Reshaping a nanobody against a DUF7718 protein

Our target is a DUF7718 domain-containing protein from unclassified Candidatus Micrarchaeota: MEKKKGKIVVSDGAIIHWEKEFAGRPPKMVGFSVSLVASGLKGGPCVWRADTSHGFAHEHQEWNGLRIPLRGKDYNKLYENCLEKISENHRRYMELFKEKRQEK

Our starting binder is a nanobody, numbered sequentially along its chain: QVQLQESGGGLVQPGGSLRLSCAASGFTFSSYAMSWVRQAPGEGREWVSDINSFDNSTFYADSVKGRFTIARDNVKNTLYLLMDSLKSDDTAVYYCARRFLDSSGDQYKLKYHWGQGTQVTVSS

Folding the sequences together gives this model.
């Protein structure tokens, strides 16, 4: 098992954390995690994530609690798509999360 | 080769309107989120507005919300910024930008391809 991780600063108060896990010969991606963290909010809450923690790829929208399966078997492609999706939507998802928090 | 060419800037009085255009070529325009970013003299770049590629959702900086409108035409490969109720604080060079994730080895950085910019001057 080989793991790689990193982060991408996308704006003031928002960071993408990513992890990739590889196994086998030749190495194949067997897991990933991509998370949007509101680093400018108290506690650094996770706003959105996509991961493979239950043996399949799925997305979590923390502002509404939804868990959405992601279609496809190629974890490399799913991972790249998840990174692109969150890089485009981070401001929108941050706003949705903040609005939901303020309603409580 | 990514090319972005802004146009439509100029001199306008406070309260006036302008429409900026950005002609895009060298990439699949409809597949990328696009942004407007501005830079006033002697200042850093300030993000103005985004339009995403997935469903054309838009988002605006608080300083322009309700006055500016971002739009895209995926047939003409053109990004627009409609600016109403212009103020002197809106004076800046306005840049069209394509956002992308640049990967080098195991690391990623969020980067932008920038246009040349178009000057907007709001003065009485």
């Amino acid at each position: 098992m080989e793991k790689k991780k990193g982060k991408i600063v996308v704006s003031d108060g928002a960071i993408i954390h990513w992890e990739k896990e590889f196994a086998g010969r030749p190495p194949k991606m067997v897991g990933f995690s991509v998370s949007l963290v509101a680093s400018g909010l108290k506690g650094g809450p996770c706003v959105w994530r996509a991961d493979t923690s239950h043996g399949f790829a799925h997305e979590h929208q923390e502002w509404n609690g939804l868990r959405i399966p992601l279609r496809g078997k190629d974890y490399n492609k799913l991972y790249e798509n998840c990174l692109e999706k969150i890089s485009e939507n981070h401001r929108r998802y941050m706003e949705l999360f903040k609005e939901k928090r303020q309603e409580k | 080769q990514v090319q972005l060419q802004e146009s439509g800037g100029g001199l306008v009085q406070p309260g006036g309107s302008l429409r900026l255009s950005c002609a895009a070529s060298g990439f699949t325009f409809s597949s990328y989120a696009m942004s407007w970013v501005r830079q006033a003299p002697g200042e850093g770049r300030e993000w103005v507005s985004d339009i995403n590629s997935f469903d054309n959702s838009t988002f605006y900086a608080d300083s322009v919300k309700g006055r500016f409108t971002i739009a895209r035409d995926n047939v003409k490969n053109t990004l627009y910024l409609l600016m109403d109720s212009l103020k002197s604080d809106d004076t800046a060079v306005y840049y069209c930008a394509r956002r992308f994730l640049d990967s080098s080895g195991d690391q990623y950085k969020l980067k932008y391809h920038w246009g040349q910019g178009t000057q907007v001057t709001v003065s009485s």

The site has a helical part and a strand part. On the helical side, the target presents charged and polar residues, including Glu88, Asn89, Arg91 and Glu95, largely to the binder's CDR2 loop. The CDR3 loop reaches from the target's helical Leu83 across to its strand residues Lys4, Ile8, Val10 and Trp18.

All the structures and binding effects here are computed, not measured. Each variant is made from, and compared with, the best design so far, which we call the working design.

1. We begin with Ala33Gly in CDR1, and what follows is a predicted gain in binding. Alanine rests against the target's Glu88, whereas glycine makes a backbone hydrogen bond to it. Removing the methyl group probably lets the carboxylate approach the main chain. Gly33 goes into the working design.

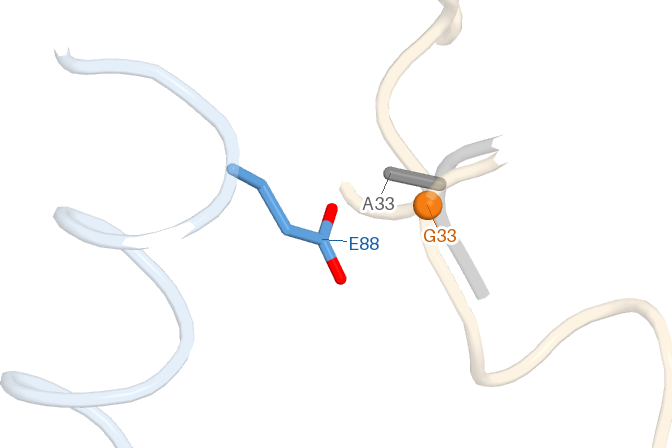
Ala33Gly beside Glu88, with the old side chain in gray, the new residue in orange and the target in blue. Here and below, any dashes link polar atoms that lie close in one sampled model; some don't hold up in repeat predictions, and the text doesn't count them.

2. If we apply Asp102Glu in CDR3, predicted binding stays about flat. Neither residue holds a lasting contact with the target, so the same charge on a longer arm seems to offer nothing here. The working design is unchanged.

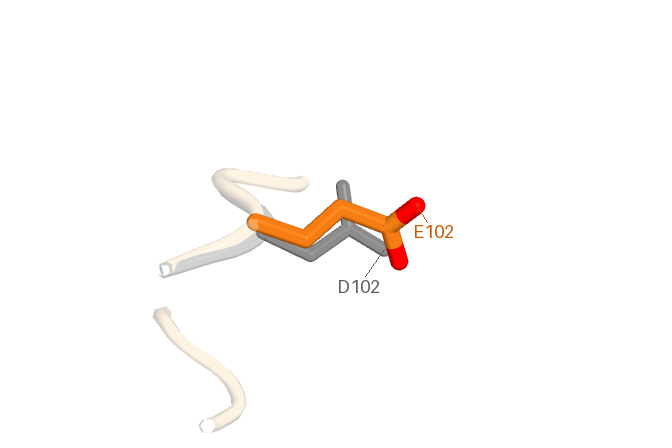
Asp102Glu, with no target residue near enough to draw.

3. Ser57Leu in CDR2 with Tyr108Trp in CDR3 is predicted to reduce affinity sharply. Ser57 only grazes the target's Arg92, but Tyr108 nestles against its Ile8, Trp18 and Leu83. The variant has no reliable bound position, so we cannot read its new contacts. A larger ring may crowd that hydrophobic patch, though the leucine could also be responsible. We keep neither.

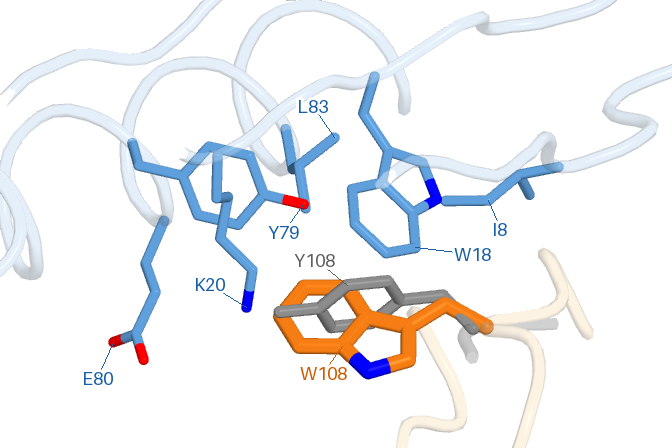
Tyr108Trp among target residues including Ile8, Trp18 and Leu83.

4. Under Tyr112Arg in CDR3, the modelled interface becomes far weaker. The tyrosine merely brushes the target's Arg91, yet with arginine there the binder cannot be placed with confidence. Repulsion between neighbouring positive charges is a plausible cause, as is losing the fit of the tyrosine itself. Tyr112 stays.

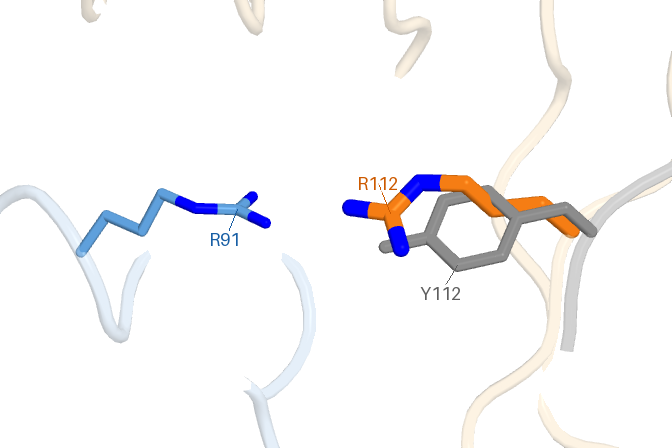
Tyr112Arg near target Arg91, with the variant laid onto the working design's pose.

5. Here's what Gln107Tyr and Tyr108Trp, both in CDR3, do to this binder: they greatly lower predicted affinity. In the working design, Gln107 hydrogen-bonds to the backbone of target Lys5, while Tyr108 covers the hydrophobic patch. With both enlarged, no dependable complex emerges. Tryptophan has now appeared in two setbacks, but never alone, so it remains only a suspect. Both substitutions are dropped.

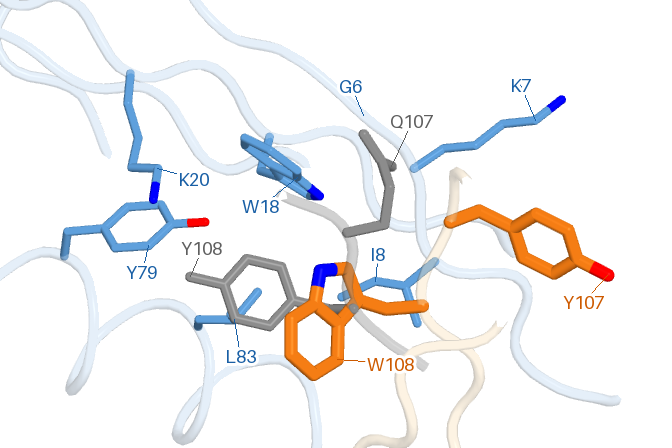
Gln107Tyr and Tyr108Trp near target Gly6, Lys7, Ile8 and Trp18.

6. The binder is changed by Phe59Tyr in CDR2, plus Asp102Glu and Ser103Arg in CDR3, and what follows is enhanced binding in the prediction. Tyr59 keeps the ring's packing against target Arg91, Arg92 and Glu95, and adds a hydrogen bond to Glu95. Arg103 forms a salt bridge with target Glu80, where serine had no stable partner. Elsewhere, the binder's Tyr108 gains a hydrogen bond to target Tyr79. Glu102 still has no steady contact and was neutral alone, so the gain probably comes from one or both of the others. All three are carried forward.

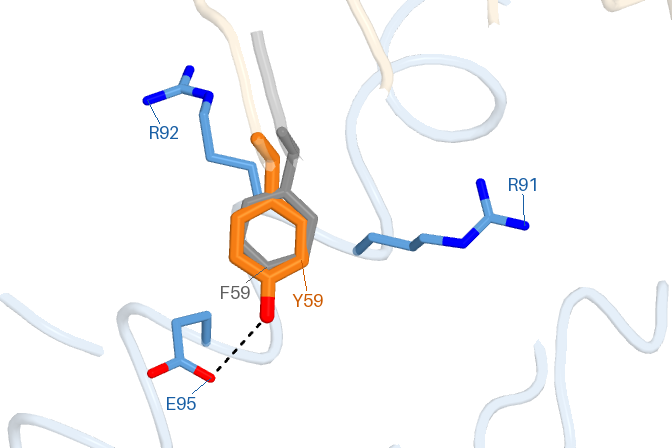
Phe59Tyr against target Arg91, Arg92 and Glu95.

7. If we apply Ser53His in CDR2 with Leu101Gln and Tyr108Trp in CDR3, predicted binding goes down steeply. Ser53 holds target Glu88 through both backbone and side-chain hydrogen bonds, Leu101 lies against target Leu83 and Ser87, and Tyr108 occupies its patch. The variant's placement is uncertain. It may disturb polar and hydrophobic contacts at once, and we leave it behind.

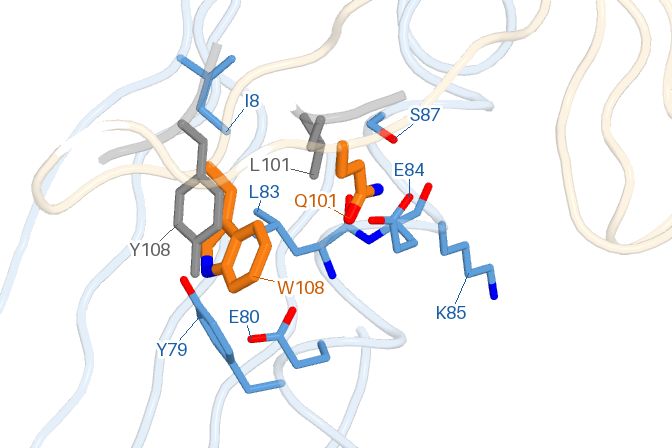
Tyr108Trp and Leu101Gln, laid onto the working design's pose, near target Ile8, Tyr79, Leu83 and Ser87.

8. Asn56Asp in CDR2 with Arg99Ile in CDR3 is predicted to enhance affinity. Arg99 hydrogen-bonds to the backbone of target Glu88, but also brings a positive charge close to target Arg91. Isoleucine gives up that bond and settles against target Ser87, as does the binder's Leu110, while Tyr108 loses its hydrogen bond to target Tyr79. Position 56 has no steady contact either way. Less repulsion and closer packing plausibly outweigh the lost bonds, although Asp56 may contribute. Both join the working design.

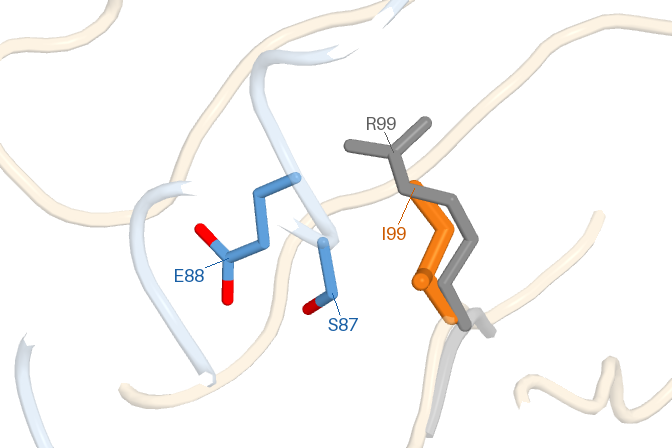
Arg99Ile beside target Ser87 and Glu88.

9. Under Ser31Asp, Phe54Leu and Leu101Gly, one in each CDR, the interface is expected to become much weaker. Ser31 skims target Glu88, so an aspartate might be repelled. Phe54 lies across target Glu84, Lys85 and Glu88, and shrinking it along with Leu101 would plausibly remove packing from two loops. With no trustworthy structure for the variant, these remain guesses. None is retained.

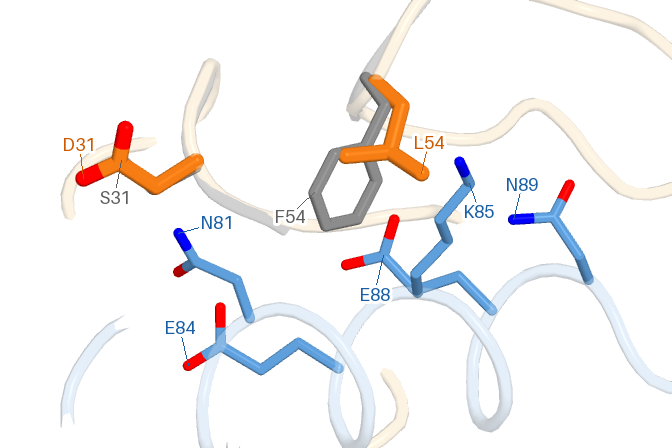
Phe54Leu and Ser31Asp, laid onto the working design's pose, near target Glu84, Lys85 and Glu88.

10. Here's what Gly33Ala in CDR1 and Leu101Ile in CDR3 do: they lower computed affinity by a wide margin. The first restores the methyl group where glycine bonds to target Glu88, undoing an earlier gain. The second moves the branch point of a side chain resting on target Leu83 and Ser87. The binding geometry becomes unclear, and we cannot apportion the loss. The working design stands.

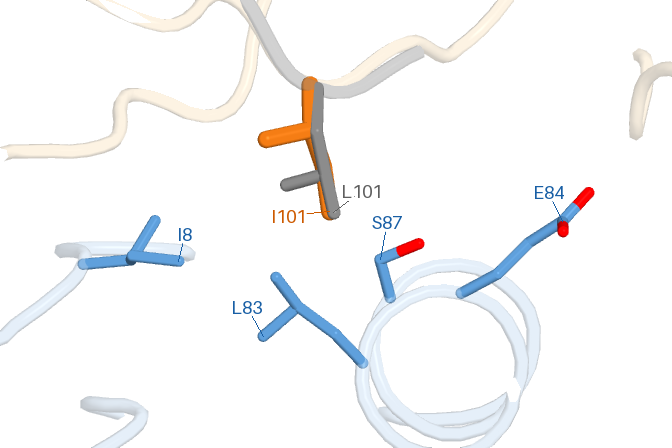
Leu101Ile near target Ile8, Leu83, Glu84 and Ser87.

11. The binder is changed by Tyr112Trp in CDR3, and the predicted result is impaired binding. In the current working design, Tyr112 hydrogen-bonds to target Arg91; tryptophan keeps no regular contact with the target. The binder's Tyr108 regains its bond to target Tyr79, evidently without compensating. Together with the arginine result, this suggests that tyrosine's shape and hydroxyl suit position 112, so we keep it.

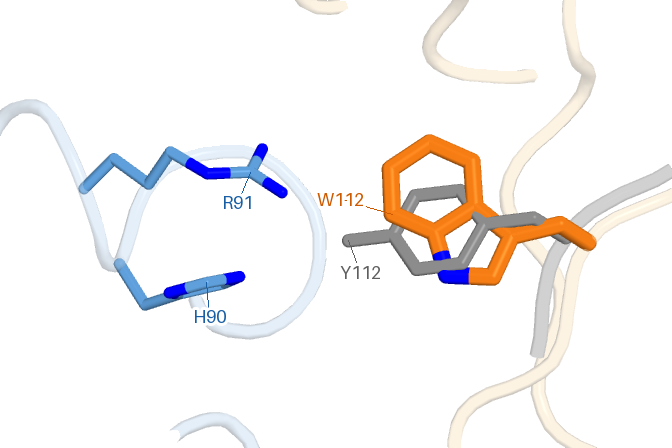
Tyr112Trp beside target His90 and Arg91.

12. If Lys109Tyr is applied in CDR3, binding is expected to go down. Lysine makes only glancing contact with target Ile8, tyrosine makes none that persists, and the neighbouring Tyr108 picks up a hydrogen bond to target Lys20. These contacts do not explain the loss. Lys109 stays.

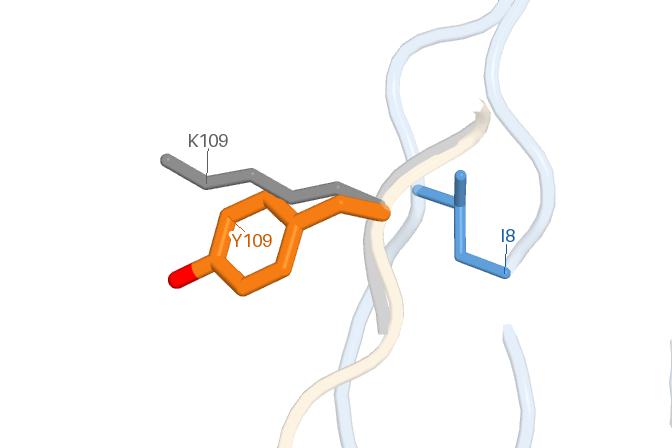
Lys109Tyr near target Ile8.

13. Phe54Tyr and Tyr59Phe in CDR2, with Leu101Ile in CDR3, are predicted to reduce affinity severely. Tyr54 gains a hydrogen bond to the backbone of target Lys85 but stops packing against Glu84, which the binder's Ile101 now touches. Phe59 keeps the same packing partners, and Tyr108 gains a bond to target Lys20. Little here accounts for so large a drop, although Leu101Ile also featured in variant 10. We discard all three.

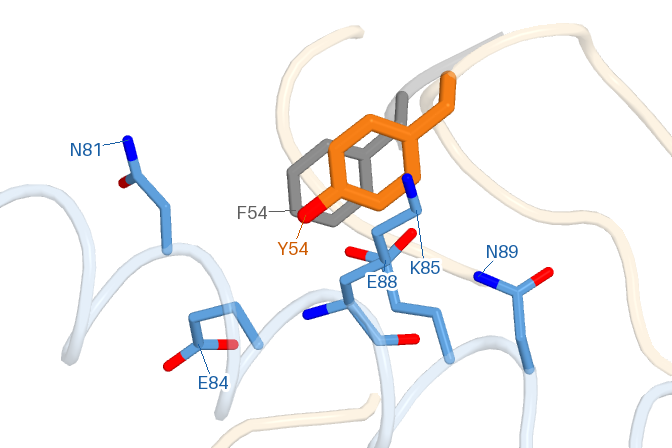
Phe54Tyr among target residues including Glu84, Lys85 and Glu88.

14. Under Asp50Gln and Thr58Tyr in CDR2, with Leu101Asn in CDR3, the computed interface becomes far weaker. Asp50 forms a salt bridge with target Arg91 that neutral glutamine cannot reproduce, and asparagine is a polar substitute for the leucine facing target Leu83. Thr58 has only marginal contact with target Arg92. The first two losses seem the likelier causes, but the variant yields no convincing complex. We set it aside.

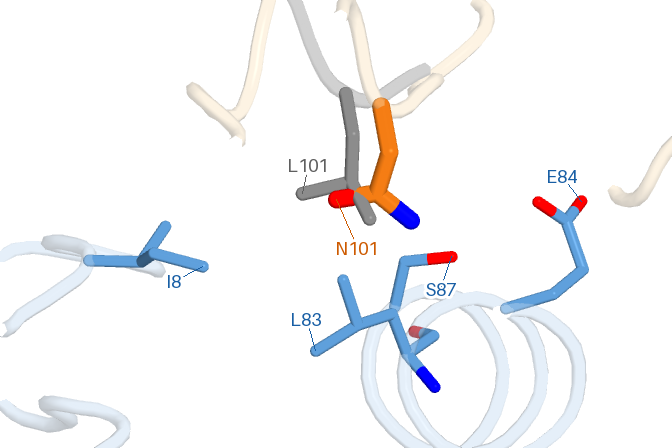
Leu101Asn near target Ile8, Leu83, Glu84 and Ser87.

15. Here's what Ser31Ile, Asp50Ser and Tyr108Thr, spread over the three CDRs, do: they cut predicted affinity heavily. Ser31 sits at the fringe of target Glu88. The charge at binder position 50 is removed again, and threonine is probably too small to span target Ile8, Trp18, Tyr79 and Leu83 as Tyr108 does. Where this variant would sit is unresolved, and nothing is carried forward.

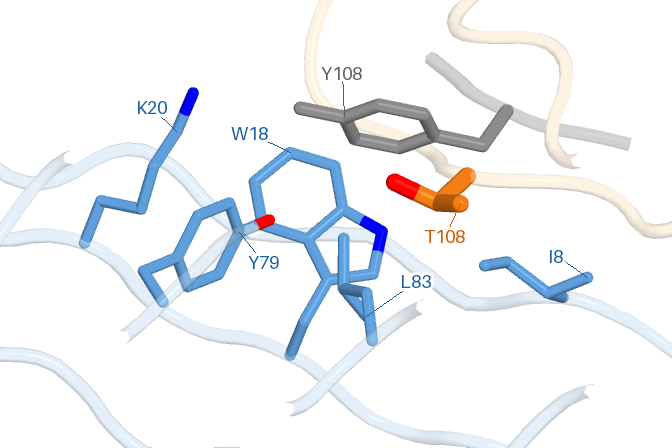
Tyr108Thr, laid onto the working design's pose, near target Ile8, Trp18, Tyr79 and Leu83.

16. We change CDR3 by Asp106Leu, Tyr108Phe and Leu110Asn, and what follows is a large predicted loss of binding. Leucine cannot keep Asp106's salt bridge with target Lys4, phenylalanine lacks Tyr108's hydroxyl, and asparagine puts an amide where Leu110 meets target Val10 and Ser87. No bound arrangement is credible enough to inspect, and any of the three could matter. The working design is unchanged.

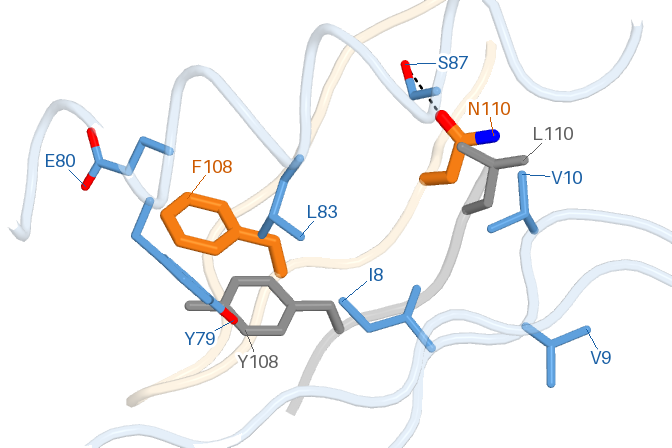
Tyr108Phe and Leu110Asn near target Ile8, Val10, Leu83 and Ser87.

17. If we apply Phe54Glu in CDR2, modelled binding goes down. The ring's packing across target Glu84, Lys85 and Glu88 dwindles to a light touch on Lys85. The binder's Asn52 also loses its packing against target Asn89, though Tyr108 regains its bond to target Tyr79. This charged surface seems to prefer a ring along its side-chain carbons to another acid near its two glutamates. Phe54 stays.

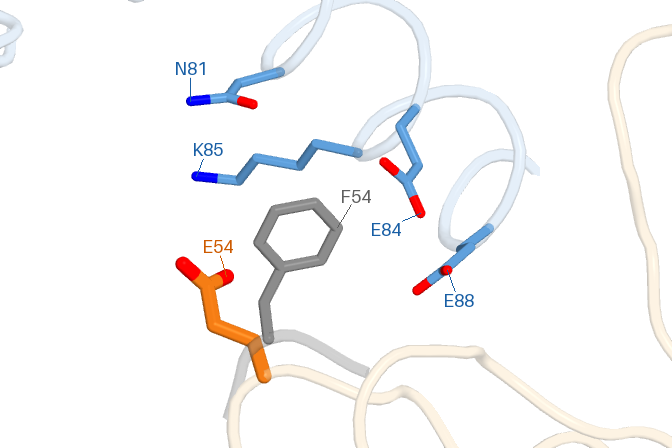
Phe54Glu beside target Asn81, Glu84, Lys85 and Glu88.

The best design overall is variant 8, which carries Ala33Gly, Asn56Asp, Phe59Tyr, Arg99Ile, Asp102Glu and Ser103Arg. It is predicted to bind far better than the start, with a confidently modelled interface. Its sequence is: QVQLQESGGGLVQPGGSLRLSCAASGFTFSSYGMSWVRQAPGEGREWVSDINSFDDSTYYADSVKGRFTIARDNVKNTLYLLMDSLKSDDTAVYYCARIFLERSGDQYKLKYHWGQGTQVTVSS

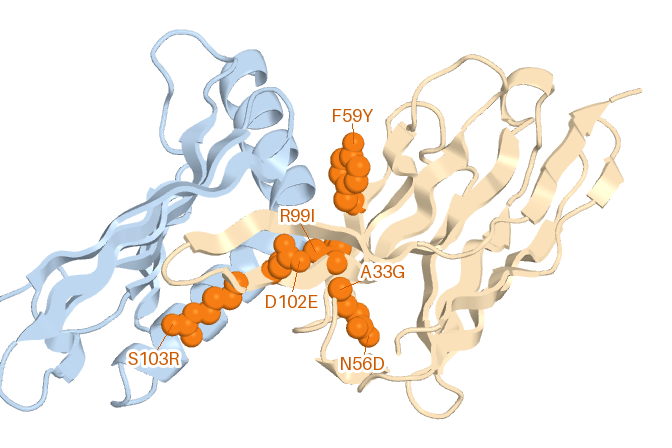
The final complex, with the target pale blue, the binder pale orange and the side chains that differ from the start as orange spheres.

So what does this target want from a binder? Around its Glu88, the predictions favor small hydrogen-bonding residues, Gly33 and Ser53, with the ring of Phe54 alongside. Around its Arg91, they favor the acid Asp50, the aromatic Trp47 and Tyr59, a hydrogen bond from Tyr112 and, probably, an uncharged side chain at 99. The bonds from binder Tyr59 to target Glu95 and from binder Arg103 to target Glu80 are absent from the final model, so we should rely less on those.

Across the target's Ile8, Val10, Trp18 and Leu83, the favored design places Leu101, Tyr108 and Leu110, with Asp106 pairing with target Lys4 nearby. Every variant altering binder position 50, 101 or 108 fares far worse, though none changes those positions alone. The predictions argue most directly against an acid at 54, tyrosine at 109, and arginine or tryptophan at 112.